User: The target, a gamma-glutamylcyclotransferase family protein from Psoroptidia, is: MILSRKMVDVLRKSFANNNDHHLEHLVFVYGTLKKNQPNHSVLFDRKNGQAKFVCIGQTVDRWPLVIASKYNIPYLLYKSNTGHKIKGEIYEIDNEMLKFLDEFEGHPQYYTRRQISISTNITDNDDNHQQIIKPWAYFLDKFRSEMLQLPMYDDYNSYGDHNLRYVERCDRQSGPNLNCGHTEKSEVIID

The starting 65-residue minibinder is: QIKYTPKEEEKALVLARYLIRQYMEKGLKEEDFEEFKTRFKGIMPQYTDEDVREIYDILREKQRQ

Predicted starting complex, target first:
């Protein structure tokens, strides 16, 4: 069989990107891990693994994104068809970074990691060429019903006009040298 | 005919690689080809139906080895 020039080019370009084949997962970040948000540097600390920015995207379905607890934590609540289509960022990550993010988010005990349908455009100026991908995202599955009465956002910003700035884990009063970064679950999780 | 900038081409190649991995994990079945073709051409609109068929068949042959 004679291979077309186009197919040789696709295979060659795919193999040229194999240096990044360790980046086997896609993750959608919508909260403090986004660019210009408080925890963004976590993605680029080489001790945690490797991450590479791919694109901006938006959830296909509507989800409740709320800011809750005394630490002003963004939560993506697992209740579809409620709230907004959520704007966020997609990163390619390796197995080490996926393991780190699972620990960082307290999966599976706190957040549940699920695949979510995200719409993205390859060209910034052409909405006619939307692509649907299914990256990982972290959801709060069990939550107090009162959280659904909180303001719902489509694009999280810790420094937004709401004045609900994220309190970093080390700034929480968790006692000396203990539990830095732990979240007080009773404020958001049902019994 | 759509031409991508270098950044858009890099993004497209990442998405194409992810798509290929998804269908390899599903076994590259013949009944999945039309769905694959639609999604692949959405990422790489410069490729014809015949181009995508050739790519899919090559991937199926490699996976069987």
């Amino acid at each position: 069989m004679i291979l077309s020039r186009k197919m040789v080019d696709v295979l060659r370009k795919s193999f040229a990107n194999n240096n990044d084949h360790h980046l086997e997962h896609l993750v959608f970040v919508y909260g403090t891990l986004k660019k210009n948000q408080p925890n963004h540097s976590v993605l680029f600390d080489r001790k945690n693994g490797q991450a590479k920015f791919v694109c901006i995207g938006q959830t296909v379905d509507r989800w409740p994104l709320v800011i809750a607890s005394k630490y002003n934590i963004p939560y993506l609540l697992y209740k579809s068809n409620t709230g907004h289509k959520i704007k966020g960022e997609i990163y390619e990550i390796d197995n080490e970074m996926l393991k780190f993010l699972d620990e960082f988010e307290g999966h599976p005990q706190y957040y549940t990691r699920r695949q979510i349908s995200i719409s993205t455009n390859i060209t910034d100026n052409d909405d006619n060429h939307q692509q649907i991908i299914k990256p990982w995202a972290y959801f709060l599955d069990k939550f107090r019903s009162e959280m659904l009465q909180l303001p719902m956002y489509d694009d999280y910003n810790s420094y937004g006009d709401h004045n609900l700035r994220y309190v970093e884990r080390c700034d929480r009063q968790s006692g000396p040298n203990l539990n830095c970064g732990h979240t007080e679950k009773s404020e958001v999780i049902i019994d | 005919q759509i031409k991508y900038t270098p950044k858009e081409e890099e993004k497209a190649l990442v998405l194409a690689r992810y798509l290929i991995r998804q269908y390899m994990e599903k076994g590259l079945k013949e009944e999945d080809f039309e769905e694959f073709k639609t999604r692949f051409k959405g990422i790489m609109p410069q490729y014809t139906d015949e181009d995508v068929r050739e790519i899919y068949d090559i991937l199926r042959e490699k996976q069987r080895q």

Where do they meet?

Expert: Binder helix 1 lies across target strand residues L26, V54, E92 and I133, reaching the target loop at I122 and T123. Helix 2 meets target Q131 and I132, and helix 3 rests against the target's N-terminal helix. All structures and binding outcomes here are predictions from a modeled interface, not measurements.

User: What happens with Y18H and M44W?

Expert: The pair is predicted to boost binding, and this design becomes the incumbent. In helix 1, Y18 hydrogen-bonds to the backbone of target K134. H18 bonds to target E92 instead, keeps target L26 and adds E24 and H25. In a binder loop, W44 reaches target V10, where methionine has no lasting partner. Either change could be responsible.

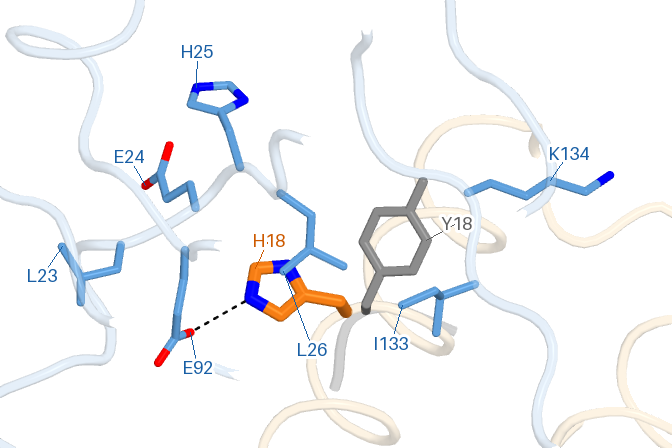
Y18H is shown near target L26, E92 and K134, with the old side chain gray, the new one orange and target residues blue. In every panel, a dashed line is a polar contact in that particular model; the text follows the consensus of the predictions, so the two can differ.

User: What about L15I?

Expert: Predicted binding is about the same, so the incumbent stays. This helix 1 position loses target Q131 but keeps I122 and I133, a hydrophobic patch that apparently accepts either isomer.

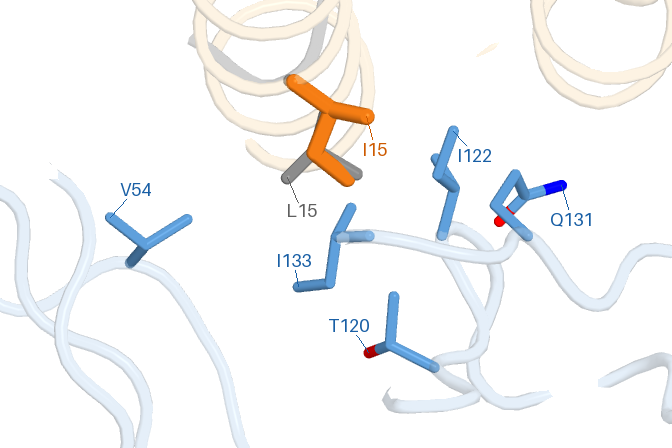
L15I is shown with target I122, Q131 and I133.

User: And D51K with E54F?

Expert: They are computed to be unfavorable and are dropped. In helix 3, position 51 goes from grazing target M7 to touching M1, while position 54 adds target L3 to M1. Binder L15, I20 and Q22 lose target I122, F15 and K134 respectively, which may outweigh those gains.

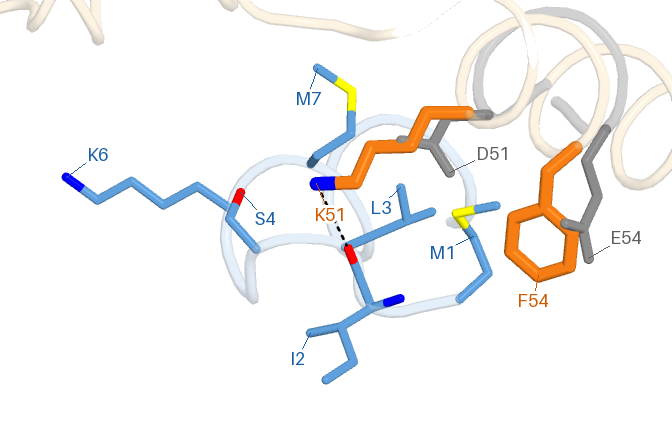
D51K and E54F appear beside target M1, L3 and M7.

User: How do Y4F and I55M fare?

Expert: This design is predicted to diminish binding, so the incumbent holds. Binder loop residue 4 still rests on target I122 and T123, but without its hydroxyl loses a hydrogen bond to target H129. Binder M55 keeps target M7 and adds L11. The missing bond is a plausible cost, though neither change is tested alone.

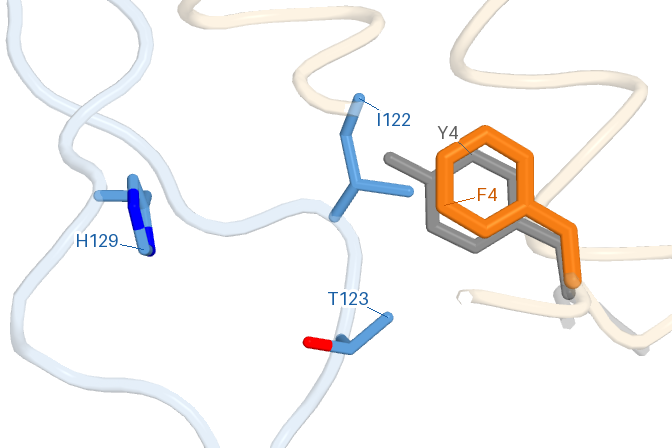
Y4F is shown with target I122, T123 and H129.

User: What if H18Y, G42A and W44M come together?

Expert: They are computed to be strongly unfavorable, and none is kept. Binder Y18 trades the hydrogen bond to target E92 for one to the K134 backbone, and binder M44 lets go of target V10. In helix 2, A42 retains glycine's backbone bond to target Q131. Undoing the earlier pair probably hurts, and alanine may add to the damage.

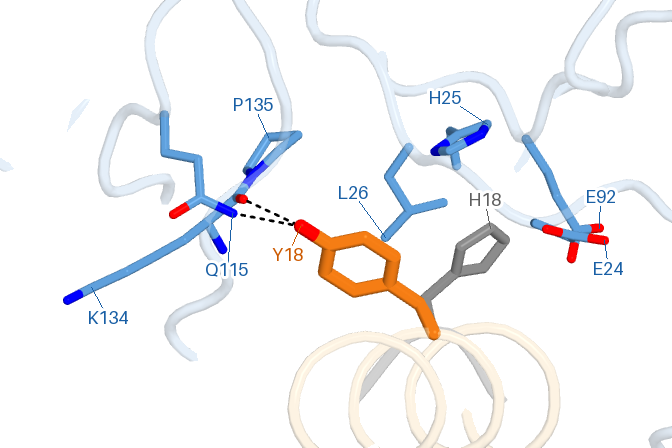
H18Y appears among target L26, E92 and K134.

User: What does I58T do?

Expert: It is computed to be roughly neutral and is not carried forward. In helix 3, I58 touches target L3, whereas threonine has no consistent partner, suggesting that this contact matters little.

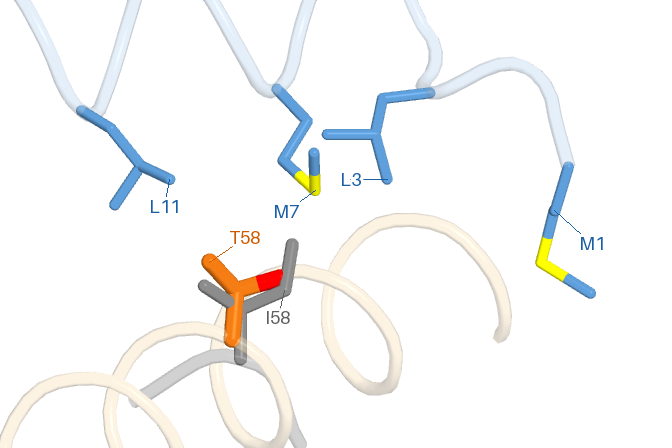
I58T is shown near target L3 and M7.

User: And E8Q?

Expert: This change is predicted to boost binding and joins the incumbent. Both side chains lie against target I122 and T123 from helix 1, so the contacts don't explain the gain. Removing a negative charge near target D124 is one possible reason.

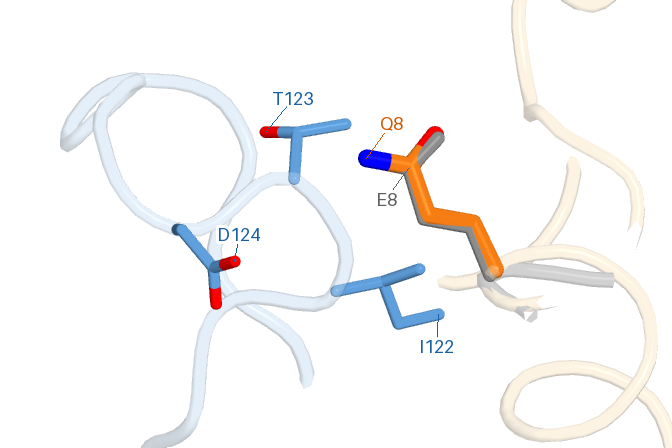
E8Q appears beside target I122, T123 and D124.

User: How about A12Q?

Expert: It is computed to be unfavorable, so alanine stays. Glutamine makes fuller contact with target I122, which alanine only brushes, but its helix 1 neighbors V14 and H18 lose packing against target E92. The larger side chain may nudge the helix out of place.

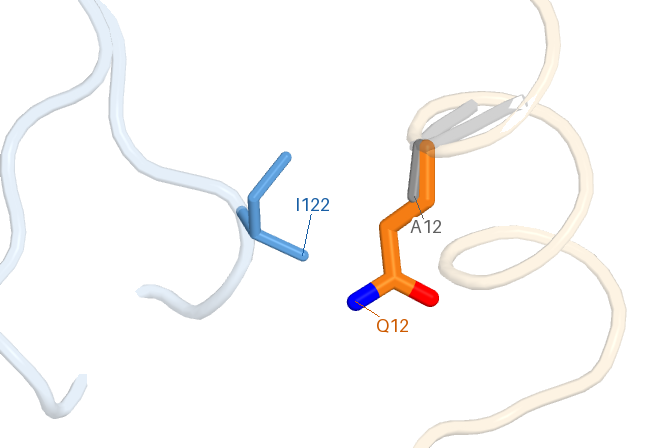
A12Q is shown next to target I122.

User: What comes of L15I, E35K and R39F?

Expert: Together they are predicted to diminish binding and are discarded. Binder I15 only skims the patch that leucine covers. In helix 2, K35 loses the salt bridge to target K134, and F39 loses arginine's hydrogen bond to the backbone of target I132. Since L15I alone is neutral, the helix 2 changes are the likelier cause.

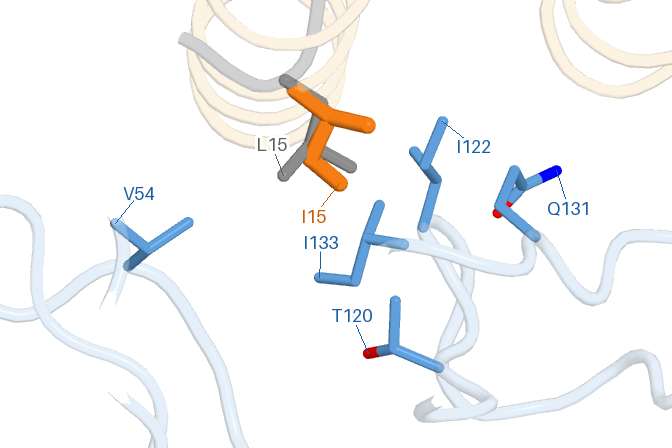
L15I appears with target V54, T120, I122 and I133.

User: What about I20Y?

Expert: Predicted binding hardly moves, and the incumbent stands. From helix 1, tyrosine keeps target F15 and adds L11 and R12, but binder K11 and W44 lose target I122 and V10. The gains and losses may cancel.

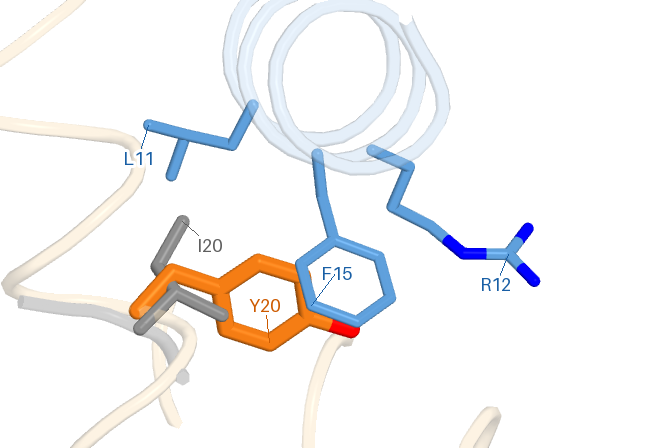
I20Y is shown against target L11, R12 and F15.

User: And A12W, V14R and V52Y?

Expert: This design is predicted to diminish binding sharply and is set aside. Binder W12 presses on target I122 and Q131. Binder R14 keeps valine's partners and adds salt bridges to target D20 and E92, but sits near the like charge of target K52. Position 52 in helix 3 makes no steady contact either way. The binder shifts, and its L15 leaves target I122, suggesting too much bulk beneath helix 1.

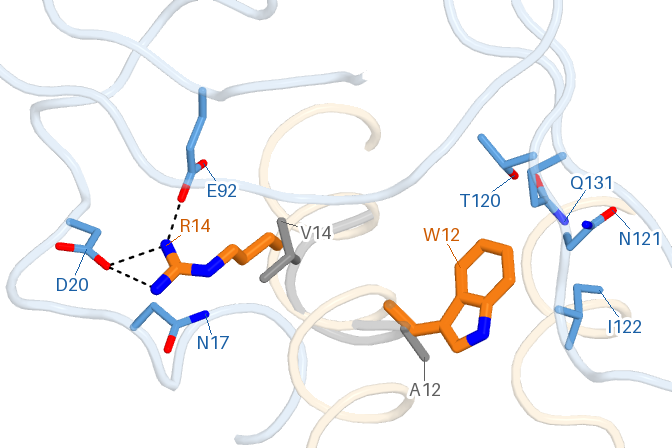
V14R and A12W appear with target D20, E92, I122 and Q131.

User: How does L15I do with K62D?

Expert: The combination is computed to be favorable and becomes the incumbent. Binder I15 again keeps target I122 and I133. In helix 3, K62 has no regular partner, whereas D62 forms a salt bridge with target R12. Binder R17 also moves from target E92 to S14 and N18. Given the earlier neutral L15I, the charge reversal probably drives the gain.

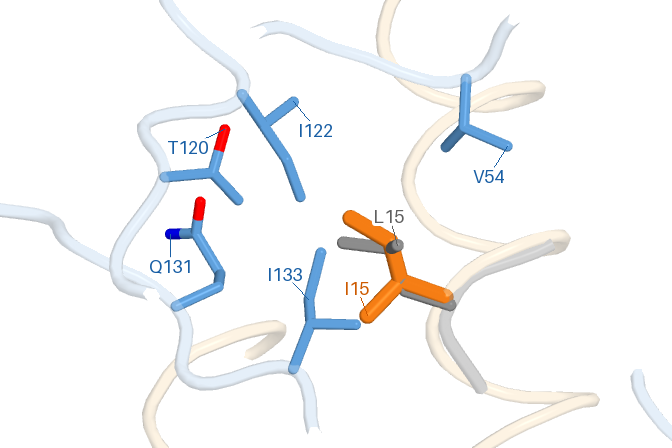
L15I is shown near target I122, Q131 and I133.

User: What happens with Y4L and D62F?

Expert: They are predicted to diminish binding, so neither is adopted. Binder L4 loses target I122 and scarcely reaches T123. Binder F62 lies against target V8 and R12 but cannot form the salt bridge. Either loss could matter.

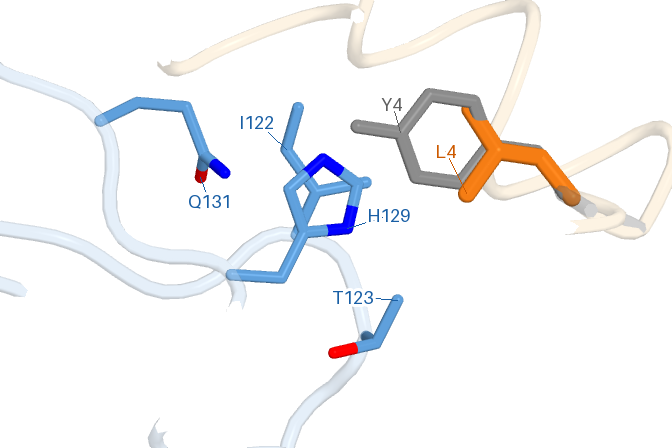
Y4L appears beside target I122 and T123.

User: And E25K, D51E and I58V?

Expert: These are predicted to boost binding, giving a new incumbent. In helix 1, K25 brushes target E24 and H25, where glutamate has no steady contact. Binder E51 swaps aspartate's hydrogen bonds to target S4 for packing against L3 and S4, and binder V58 keeps target V8. A better charge match near target E24 may help, but no change is isolated.

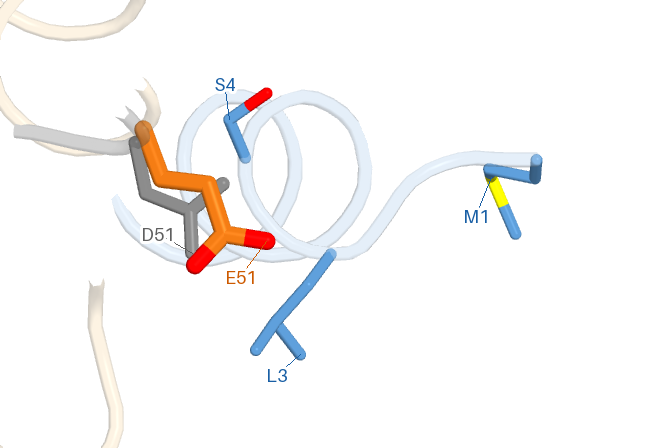
D51E is shown with target M1, L3 and S4.

User: What about H18Y, I20V and I55L?

Expert: The set is computed to be highly unfavorable, and the incumbent remains. Binder Y18 again bonds to the backbone of target K134 rather than to E92. The shorter binder V20 keeps target F15 but loses L11, while binder L55 gives up target S4 and M7 and gains L11. Tyrosine at 18 is a recurring suspect, though it never varies alone.

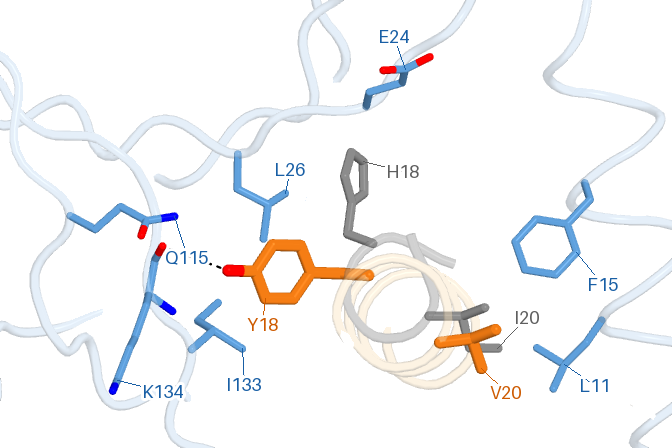
H18Y and I20V appear with target L11, F15, L26 and K134.

User: Which design is best overall?

Expert: The incumbent, carrying E8Q, L15I, Y18H, E25K, M44W, D51E, I58V and K62D, is predicted to bind far better than the start: QIKYTPKQEEKALVIARHLIRQYMKKGLKEEDFEEFKTRFKGIWPQYTDEEVREIYDVLREDQRQ

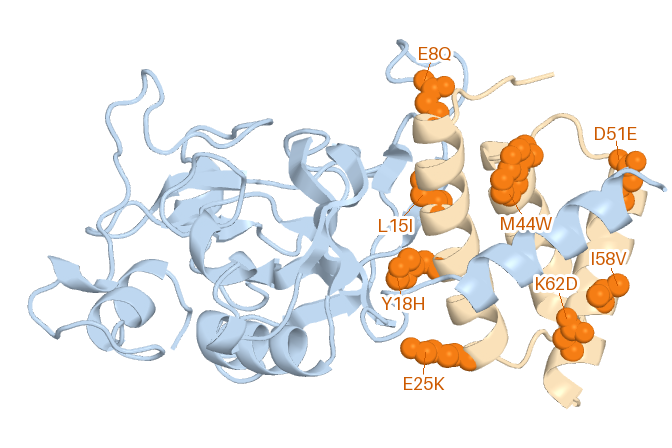
The whole complex shows the target in pale blue and the binder in pale orange, with side chains that differ from the start as orange spheres.

User: What does this target want from a binder?

Expert: Along helix 1, the predictions favor neutral Q8 by target I122 and T123, a small residue at 12, leucine or isoleucine at 15 against target I122 and I133, and histidine at 18 bonding to target E92.

They also favor binder Y4 on the target loop, binder R39 on the backbone of target I132, and hydrophobic binder I20, W44 and I55 along the target's N-terminal helix. Complementary charges appear useful, with binder E35, D62 and possibly K25 facing target K134, R12 and E24 respectively. Apart from positions 8, 12, 15 and 20, these preferences rest on combined changes.

Binder position 58 seems tolerant. The predictions argue against bulk at binder 12 and 14, tyrosine at 18, and giving up the salt bridges at 35 and 62.